Client: What is the target?

Consultant: SaeR, a response regulator from Bacillota, possibly just one domain of it. The site spans a helix and neighbouring strands and loops.

Client: The target sequence is MCIDQIQHKVTVDNQEISLTSREFDILHILAVNRGVVLSSETIFRKVWKEEYYQSNNTVMVHISRIRDKIEKHMNGQKLIQTVWGVGYKIEK

The starting minibinder is PLEAVKKAAREIFERNVGDYDEQVEIALEEFLNNPLLEFYVKAKESGDASEEEIEDAYEVSKAQYYELFYLAGVSRDKAKEAFAELIDILNN

Structure prediction before any mutation:
Amino acid sequence: MCIDQIQHKVTVDNQEISLTSREFDILHILAVNRGVVLSSETIFRKVWKEEYYQSNNTVMVHISRIRDKIEKHMNGQKLIQTVWGVGYKIEK
Amino acid sequence: PLEAVKKAAREIFERNVGDYDEQVEIALEEFLNNPLLEFYVKAKESGDASEEEIEDAYEVSKAQYYELFYLAGVSRDKAKEAFAELIDILNN
Repeated sequence: MCIDQIQHKVTVDNQEISLTSREFDILHILAVNRGVVLSSETIFRKVWKEEYYQSNNTVMVHISRIRDKIEKHMNGQKLIQTVWGVGYKIEK
Repeated sequence: PLEAVKKAAREIFERNVGDYDEQVEIALEEFLNNPLLEFYVKAKESGDASEEEIEDAYEVSKAQYYELFYLAGVSRDKAKEAFAELIDILNN
């Protein structure tokens, strides 16, 4: 998987994957922080740059959309891992 | 109708997953008791909610149900089929 921050492009096996701006930003923040579990609050604050509210489901919905678009190209591998009760990560 | 939907959601999940640990059971109970799932089911019956509110509840419910299968180690394709079956039951 190749992430181009300048062009906001993601490529898997020479296929360009179309992500929204928010989806790309989430993927990028997880990728530059590989091995670190980022909470939904942390992800929301960094990507939306807004105050986080309780029961904010925005990050979960976006993670689901990213998984739909990317993981089918990952040969059965999980890219974004959920750490239940804590947040999300991409492994090293 | 809510309790019937909850029963169907659990049965569909158990059929596709089999044995699962306590962490997954806790997550399943959180899904079944989520006010957004209740809202979605009741909005479909009554027709009182806006299209935007219904769509938001649908997307959150979908993402949460997919997350259950992800935690249980079940493929994304099976999760999609399971949710489609649940929605078909709700619409009949």

Consultant: All structures and outcomes here are computed, with nothing made or measured.

Client: The first trial is Glu29Gln, in binder helix 2, where the glutamate has no steady target contact.

Consultant: Computed binding is essentially unchanged, so the start remains the incumbent. Glutamine makes no lasting contact either.

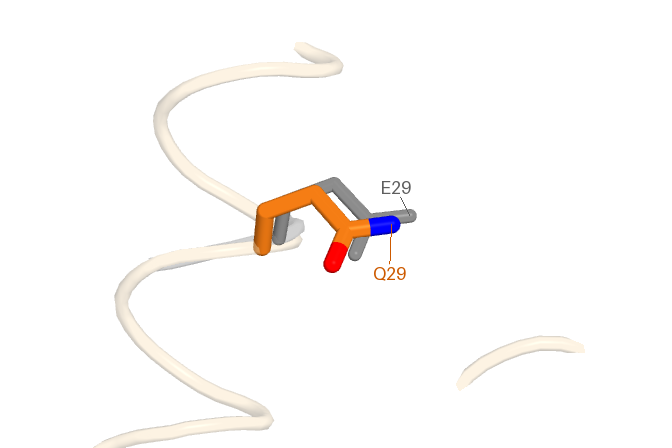
Glu29Gln, with no target residue nearby; close-ups show old side chains gray, new ones orange and target residues blue. Dashes in these pictures mark polar contacts in a single prediction; the description keeps to bonds found in a majority of the models.

Client: And Tyr70Gln, in helix 4? The tyrosine packs against target Arg67, Lys78 and Gln81, with backbone hydrogen bonds involving Lys78 and Ile80.

Consultant: It is a poorer predicted binder. Glutamine keeps those bonds and adds one to target Arg67, but packs only against Lys78, so the ring's breadth probably matters.

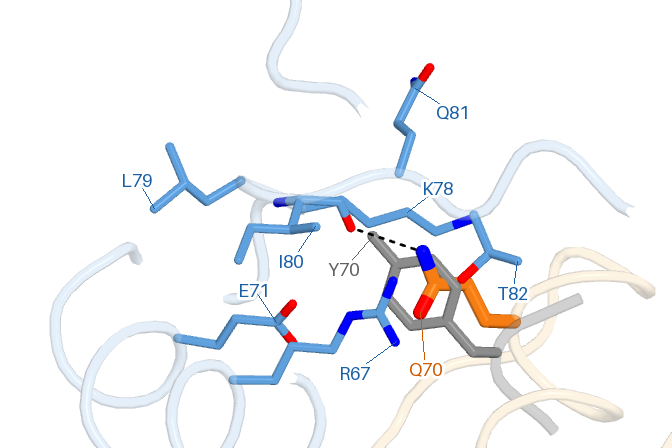
Tyr70Gln beside target Arg67, Lys78, Ile80 and Gln81.

Client: What about Gln23Thr+Tyr70Leu? Binder Gln23, in helix 2, rests against target Trp84.

Consultant: Computed binding goes down. Threonine only grazes Trp84, while leucine packs against target Lys78 alone and loses the hydrogen bonds. Either change could be responsible.

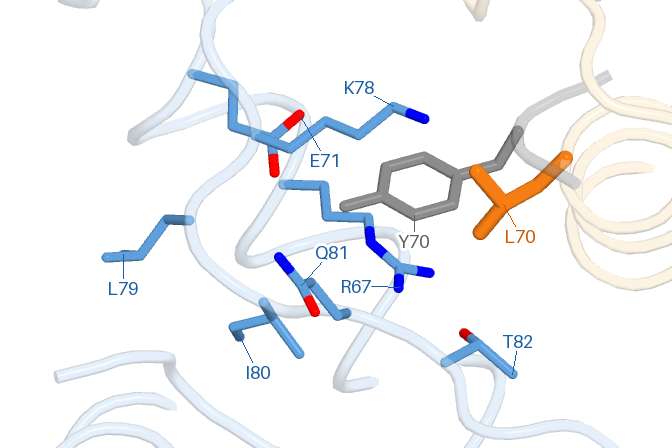
Tyr70Leu beside target Arg67, Lys78 and Gln81.

Client: Glu30Gly+Glu67Val? Binder Glu30 brushes target Trp84. Glu67, in helix 4, forms a salt bridge with target Arg67 and both packs against and hydrogen-bonds to Thr82.

Consultant: This is a far poorer predicted binder, with no reliable placement on the target. Valine cannot make those polar bonds, and glycine may loosen helix 2; their effects are inseparable here.

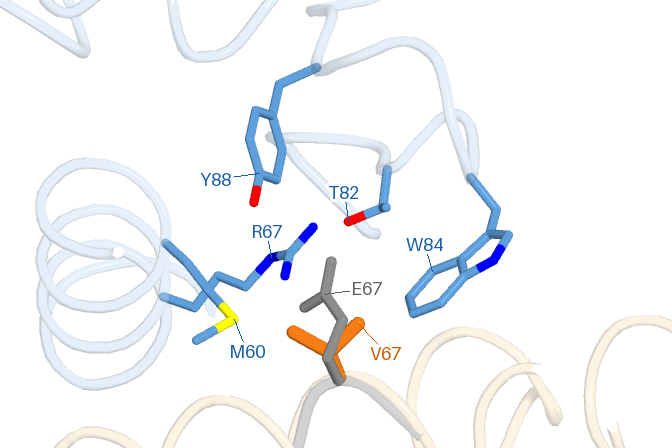
Glu67Val, overlaid on the earlier pose, near target Arg67, Thr82 and Trp84.

Client: Suppose Glu67Asp keeps the charge facing target Arg67.

Consultant: The design is predicted to bind more weakly. Aspartate retains the salt bridge and target Thr82 contacts, and also touches Trp84. The contacts don't explain the drop; perhaps the shorter side chain strains the geometry.

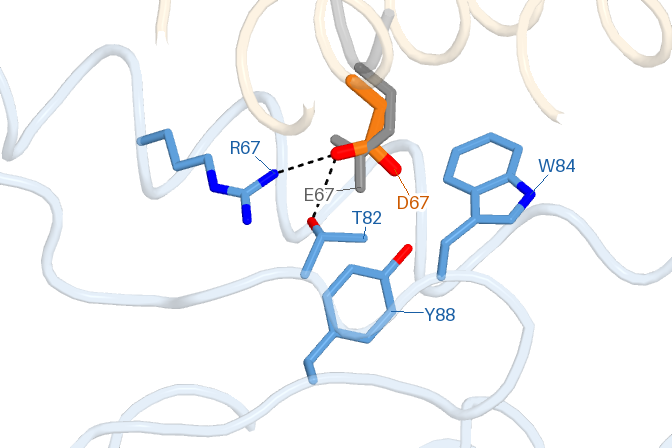
Glu67Asp with target Arg67, Thr82 and Trp84.

Client: Ala63Arg+Lys80Ala? Binder Ala63, in helix 4, sits against target Met60 and Val61; Lys80, in helix 5, pairs with target Asp68.

Consultant: Computed binding goes down. The arginine bonds to target Ser64 and Asp68 but approaches the positive Arg65. Binder Arg76 loses its bond to the Ser64 side chain, and position 80 its salt bridge. Crowding and repulsion may outweigh the gains.

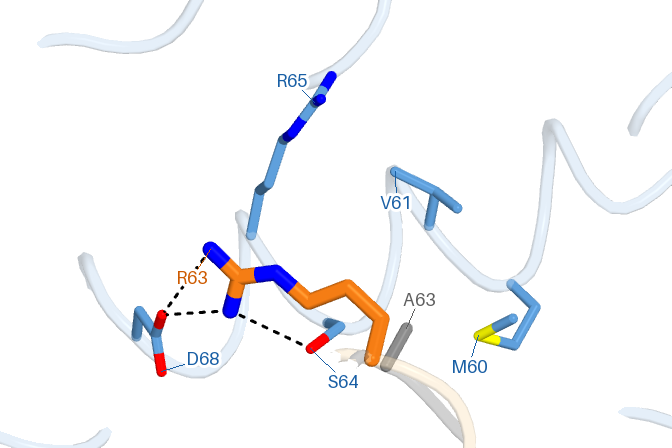
Ala63Arg among target Met60, Val61, Ser64, Arg65 and Asp68.

Client: Arg76Lys, in helix 5? The arginine hydrogen-bonds to target Ser64, through backbone and side chain, and pairs with Asp68.

Consultant: That gives a much poorer predicted binder, without a dependable pose. Charge alone seems insufficient: arginine's flat guanidinium group can bridge partners that lysine's amine probably cannot.

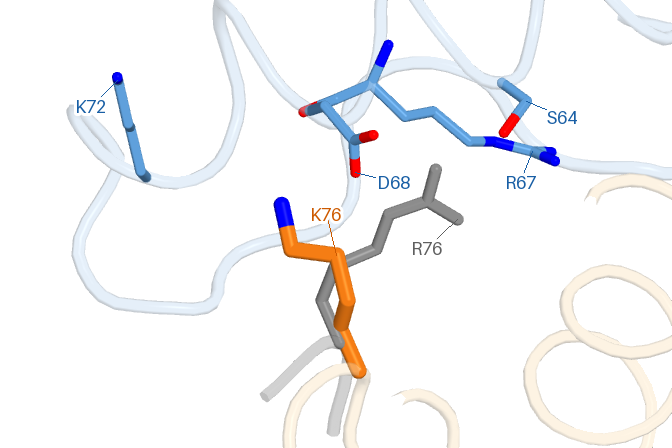
Arg76Lys near target Ser64, Arg67 and Asp68.

Client: How does Tyr70His+Arg76Tyr fare, changing the residues against target Lys78 and Asp68?

Consultant: It is predicted to bind more weakly. Histidine packs broadly and bonds to target Arg67 and Thr82, but loses the backbone links. Tyrosine hydrogen-bonds to target Asp68, yet gives up the salt bridge and Ser64. Both losses could contribute.

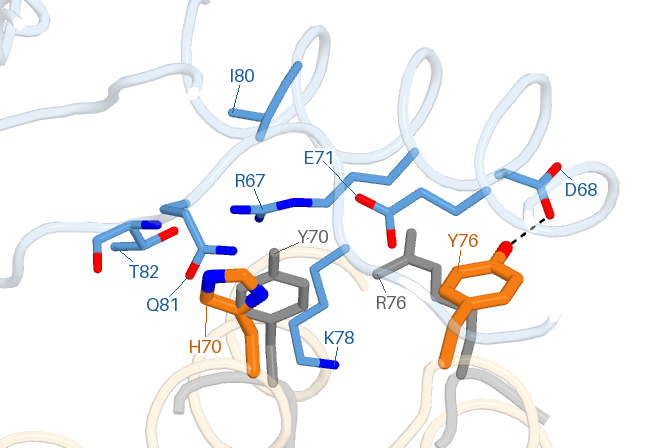
Tyr70His+Arg76Tyr with target Arg67, Asp68, Lys78 and Thr82.

Client: Ile26Gln+Gly73Asp? Binder Ile26, in helix 2, has no persistent contact; Gly73, in a loop, skims target Lys78.

Consultant: Computed binding goes up, and this becomes the incumbent. Aspartate forms a salt bridge with Lys78, while glutamine makes no steady contact. The charge pair is the likelier cause, though neither substitution is tested alone.

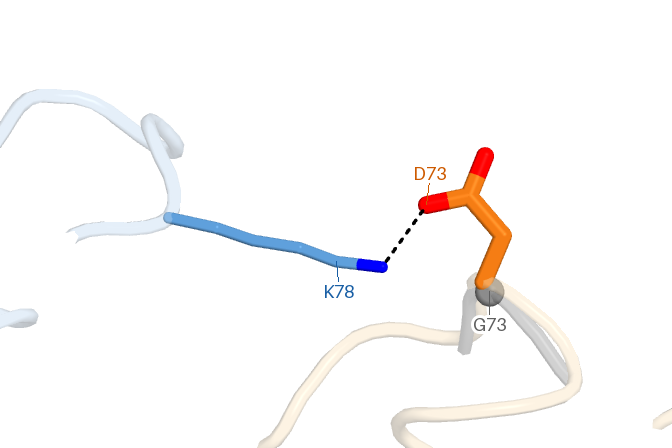
Gly73Asp beside target Lys78.

Client: Tyr70Asn+Arg76Ser, shrinking the residues facing target Lys78 and Asp68?

Consultant: The pair is predicted to bind far more weakly. Asparagine keeps backbone bonds but stops packing against Lys78; serine bonds to target Glu71 instead of Ser64 and Asp68. Binder Gln23, Leu71 and Lys80 also lose contacts, suggesting a shifted interface.

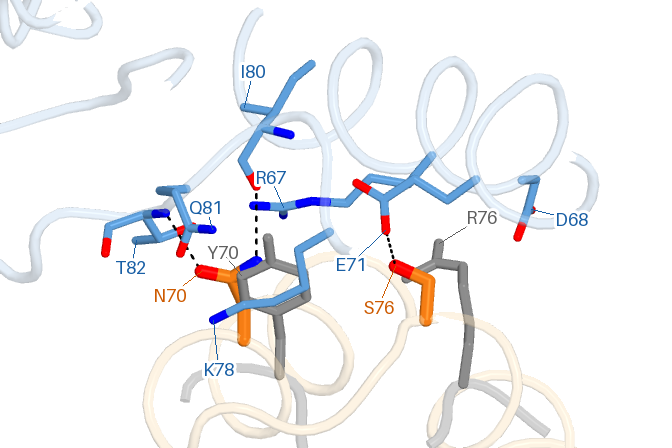
Tyr70Asn+Arg76Ser with target Arg67, Asp68, Glu71 and Lys78.

Client: Leu36Gln+Leu68Ala, in helices 3 and 4? Neither leucine steadily touches the target.

Consultant: This is a better predicted binder, and both substitutions are kept. Gln36 just grazes target Asn57, and Ala68 has no steady contact. However, binder Gln26 now packs against and hydrogen-bonds to target Trp84, and Tyr70 reaches target Glu71. The helices may settle differently, making the benefit indirect.

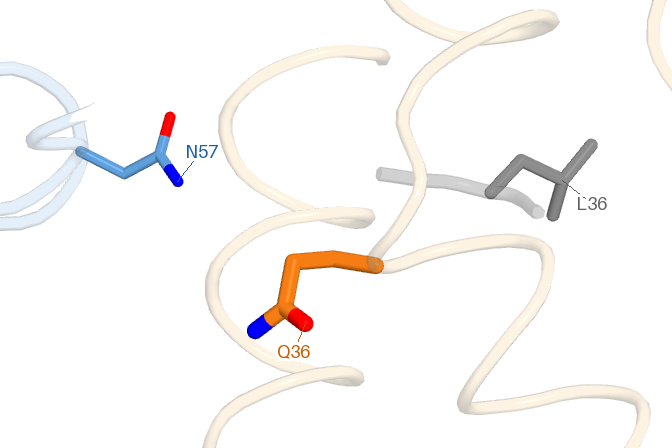
Leu36Gln near target Asn57, with the old binder overlaid on the new pose.

Client: Tyr66Trp, in helix 4? The tyrosine lightly touches target Ser64 and Asp68.

Consultant: Computed binding goes down. Tryptophan packs against Asp68, but binder Arg76 loses its hydrogen bonds to Ser64. The larger ring plausibly nudges that arginine aside.

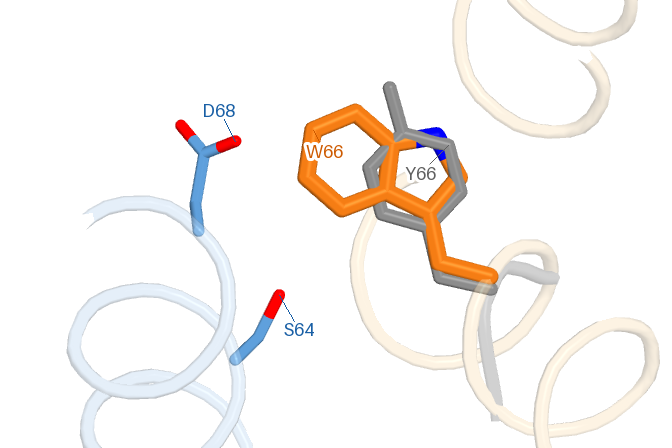
Tyr66Trp beside target Ser64 and Asp68.

Client: Gln23Glu, where the glutamine lies against target Trp84?

Consultant: Predicted binding holds about level, and the incumbent stays. Glutamate packs similarly, suggesting that shape matters more than charge here.

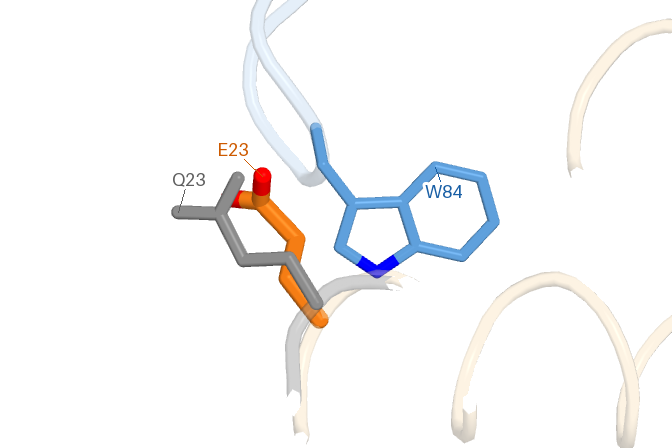
Gln23Glu beside target Trp84.

Client: Gln64Ala, in helix 4? The glutamine packs against target Met60.

Consultant: The design is predicted to bind more tightly and becomes the incumbent. Alanine still meets Met60, so the contacts offer no clear explanation. A small, helix-favoring residue may fit more comfortably against the methionine.

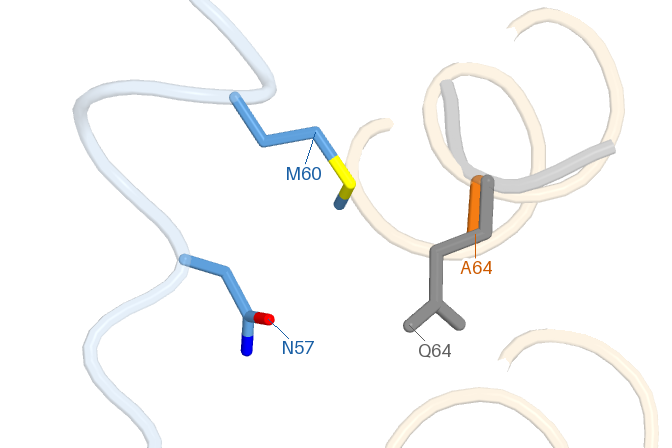
Gln64Ala near target Asn57 and Met60.

Client: Glu59Leu+Arg76Tyr? Binder Glu59, in helix 4, skims target Val61 and Arg65; Arg76 holds target Ser64 and Asp68.

Consultant: Computed binding goes down sharply. Leucine stays peripheral. Tyrosine bonds to the Ser64 backbone and packs against target Arg67 and Asp68, but forms no salt bridge. Given the lysine result, I suspect the arginine's loss, though removing an acid near Arg65 could also hurt.

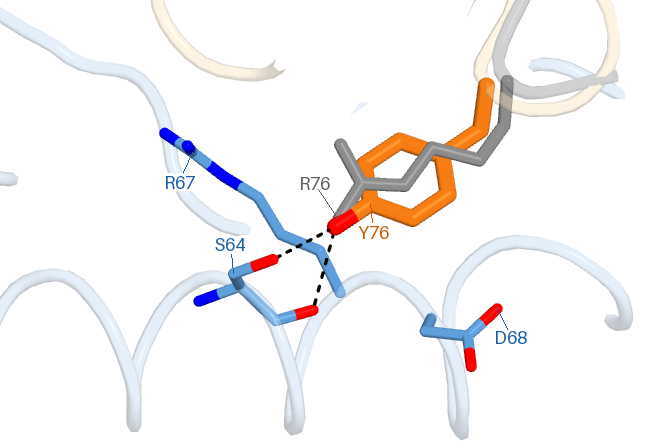
Arg76Tyr with target Ser64, Arg67 and Asp68.

Client: Glu30Val? In the incumbent, this helix 2 glutamate packs against target Trp84.

Consultant: It is a comparable predicted binder and is not adopted. Valine also meets the ring, so the acid appears dispensable.

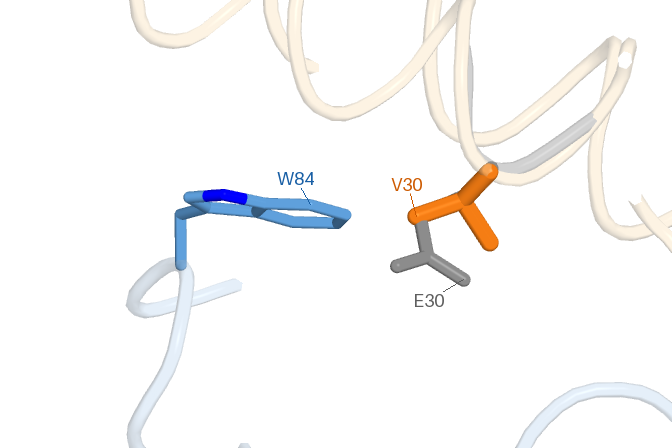
Glu30Val beside target Trp84.

Client: Ala27Gly+Glu67Leu? Binder Ala27, in helix 2, lies against target Trp84, while Glu67 bonds to target Arg67 and Thr82.

Consultant: The variant is predicted to bind more weakly. Glycine scarcely reaches Trp84; leucine packs against Thr82 and Trp84 but forfeits the polar bonds. A new salt bridge from binder Glu59 to target Arg65 evidently doesn't compensate.

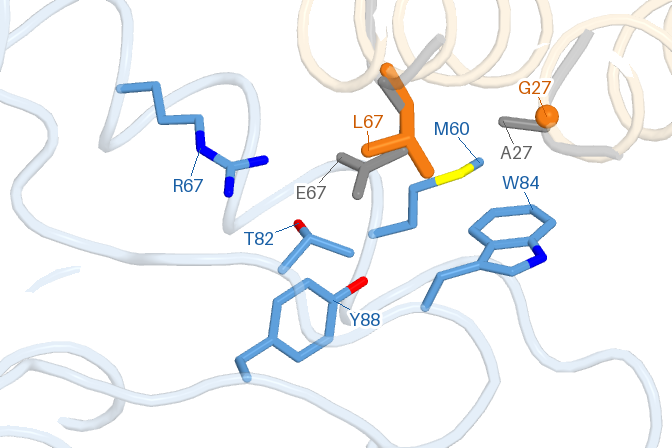
Ala27Gly+Glu67Leu with target Arg67, Thr82 and Trp84.

Client: Leu71Asn, in helix 4? The leucine nestles against target Thr82 and Trp84.

Consultant: That makes a far poorer predicted binder. Asparagine hardly reaches either residue, probably leaving a hydrophobic patch poorly covered.

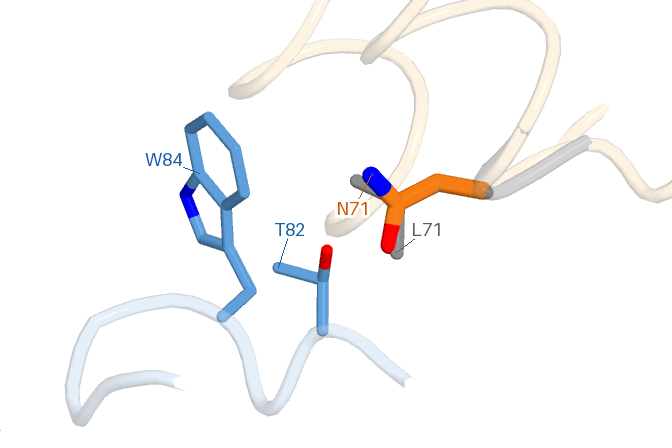
Leu71Asn beside target Thr82 and Trp84.

Client: And Leu71Glu, putting a longer polar side chain against that same pair?

Consultant: Computed binding goes down steeply. Glutamate packs against and hydrogen-bonds to target Trp84, but loses Thr82, and binder Gln26 loses its hold on Trp84. Both replacements suggest that this spot needs a nonpolar side chain.

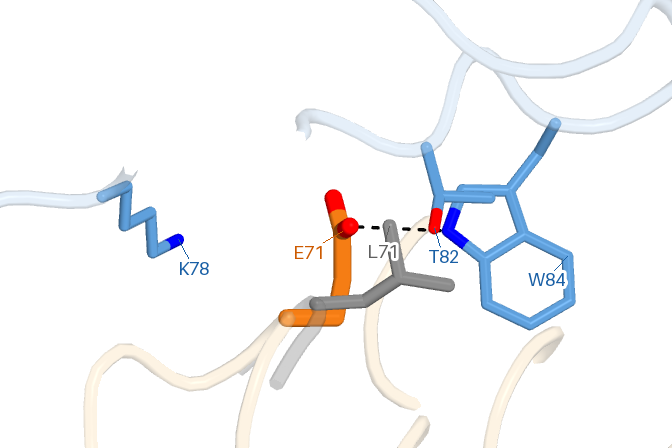
Leu71Glu near target Lys78, Thr82 and Trp84.

Client: Which design is best overall?

Consultant: The one carrying Ile26Gln+Leu36Gln+Gln64Ala+Leu68Ala+Gly73Asp. It is a far better predicted binder than the start, with a confidently modelled interface.

Its sequence is PLEAVKKAAREIFERNVGDYDEQVEQALEEFLNNPQLEFYVKAKESGDASEEEIEDAYEVSKAAYYEAFYLADVSRDKAKEAFAELIDILNN

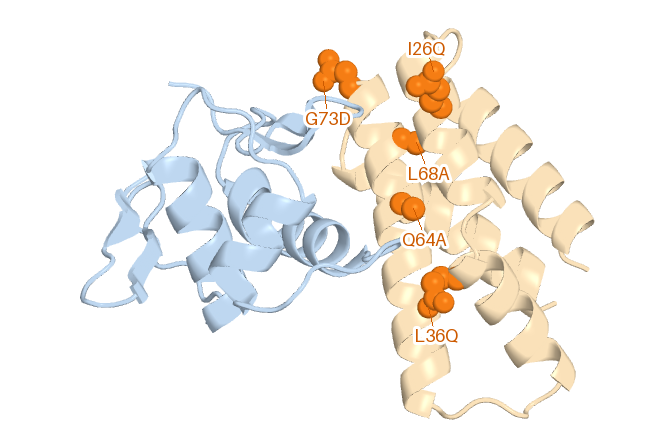
The final complex, with the target pale blue, the binder pale orange and side chains differing from the start as orange spheres.

Client: What does this target want from a binder?

Consultant: The predictions favor arginine at binder position 76 for target Ser64 and Asp68, glutamate at 67 for target Arg67 and Thr82, and tyrosine at 70 across target Arg67, Glu71 and Lys78. An aspartate at 73, pairing with that lysine, appears helpful.

They also favor covering target Trp84 with binder Leu71, supported by Gln23, Gln26, Ala27 and Glu30, with some freedom at 23 and 30. Near target Met60 and Val61, they prefer compact residues, as with binder Val60, Ala63 and Ala64.

They argue against polar residues at binder position 71, bulk that disturbs Arg76, and assuming that the same charge means the same fit: both Arg76Lys and Glu67Asp lower computed binding.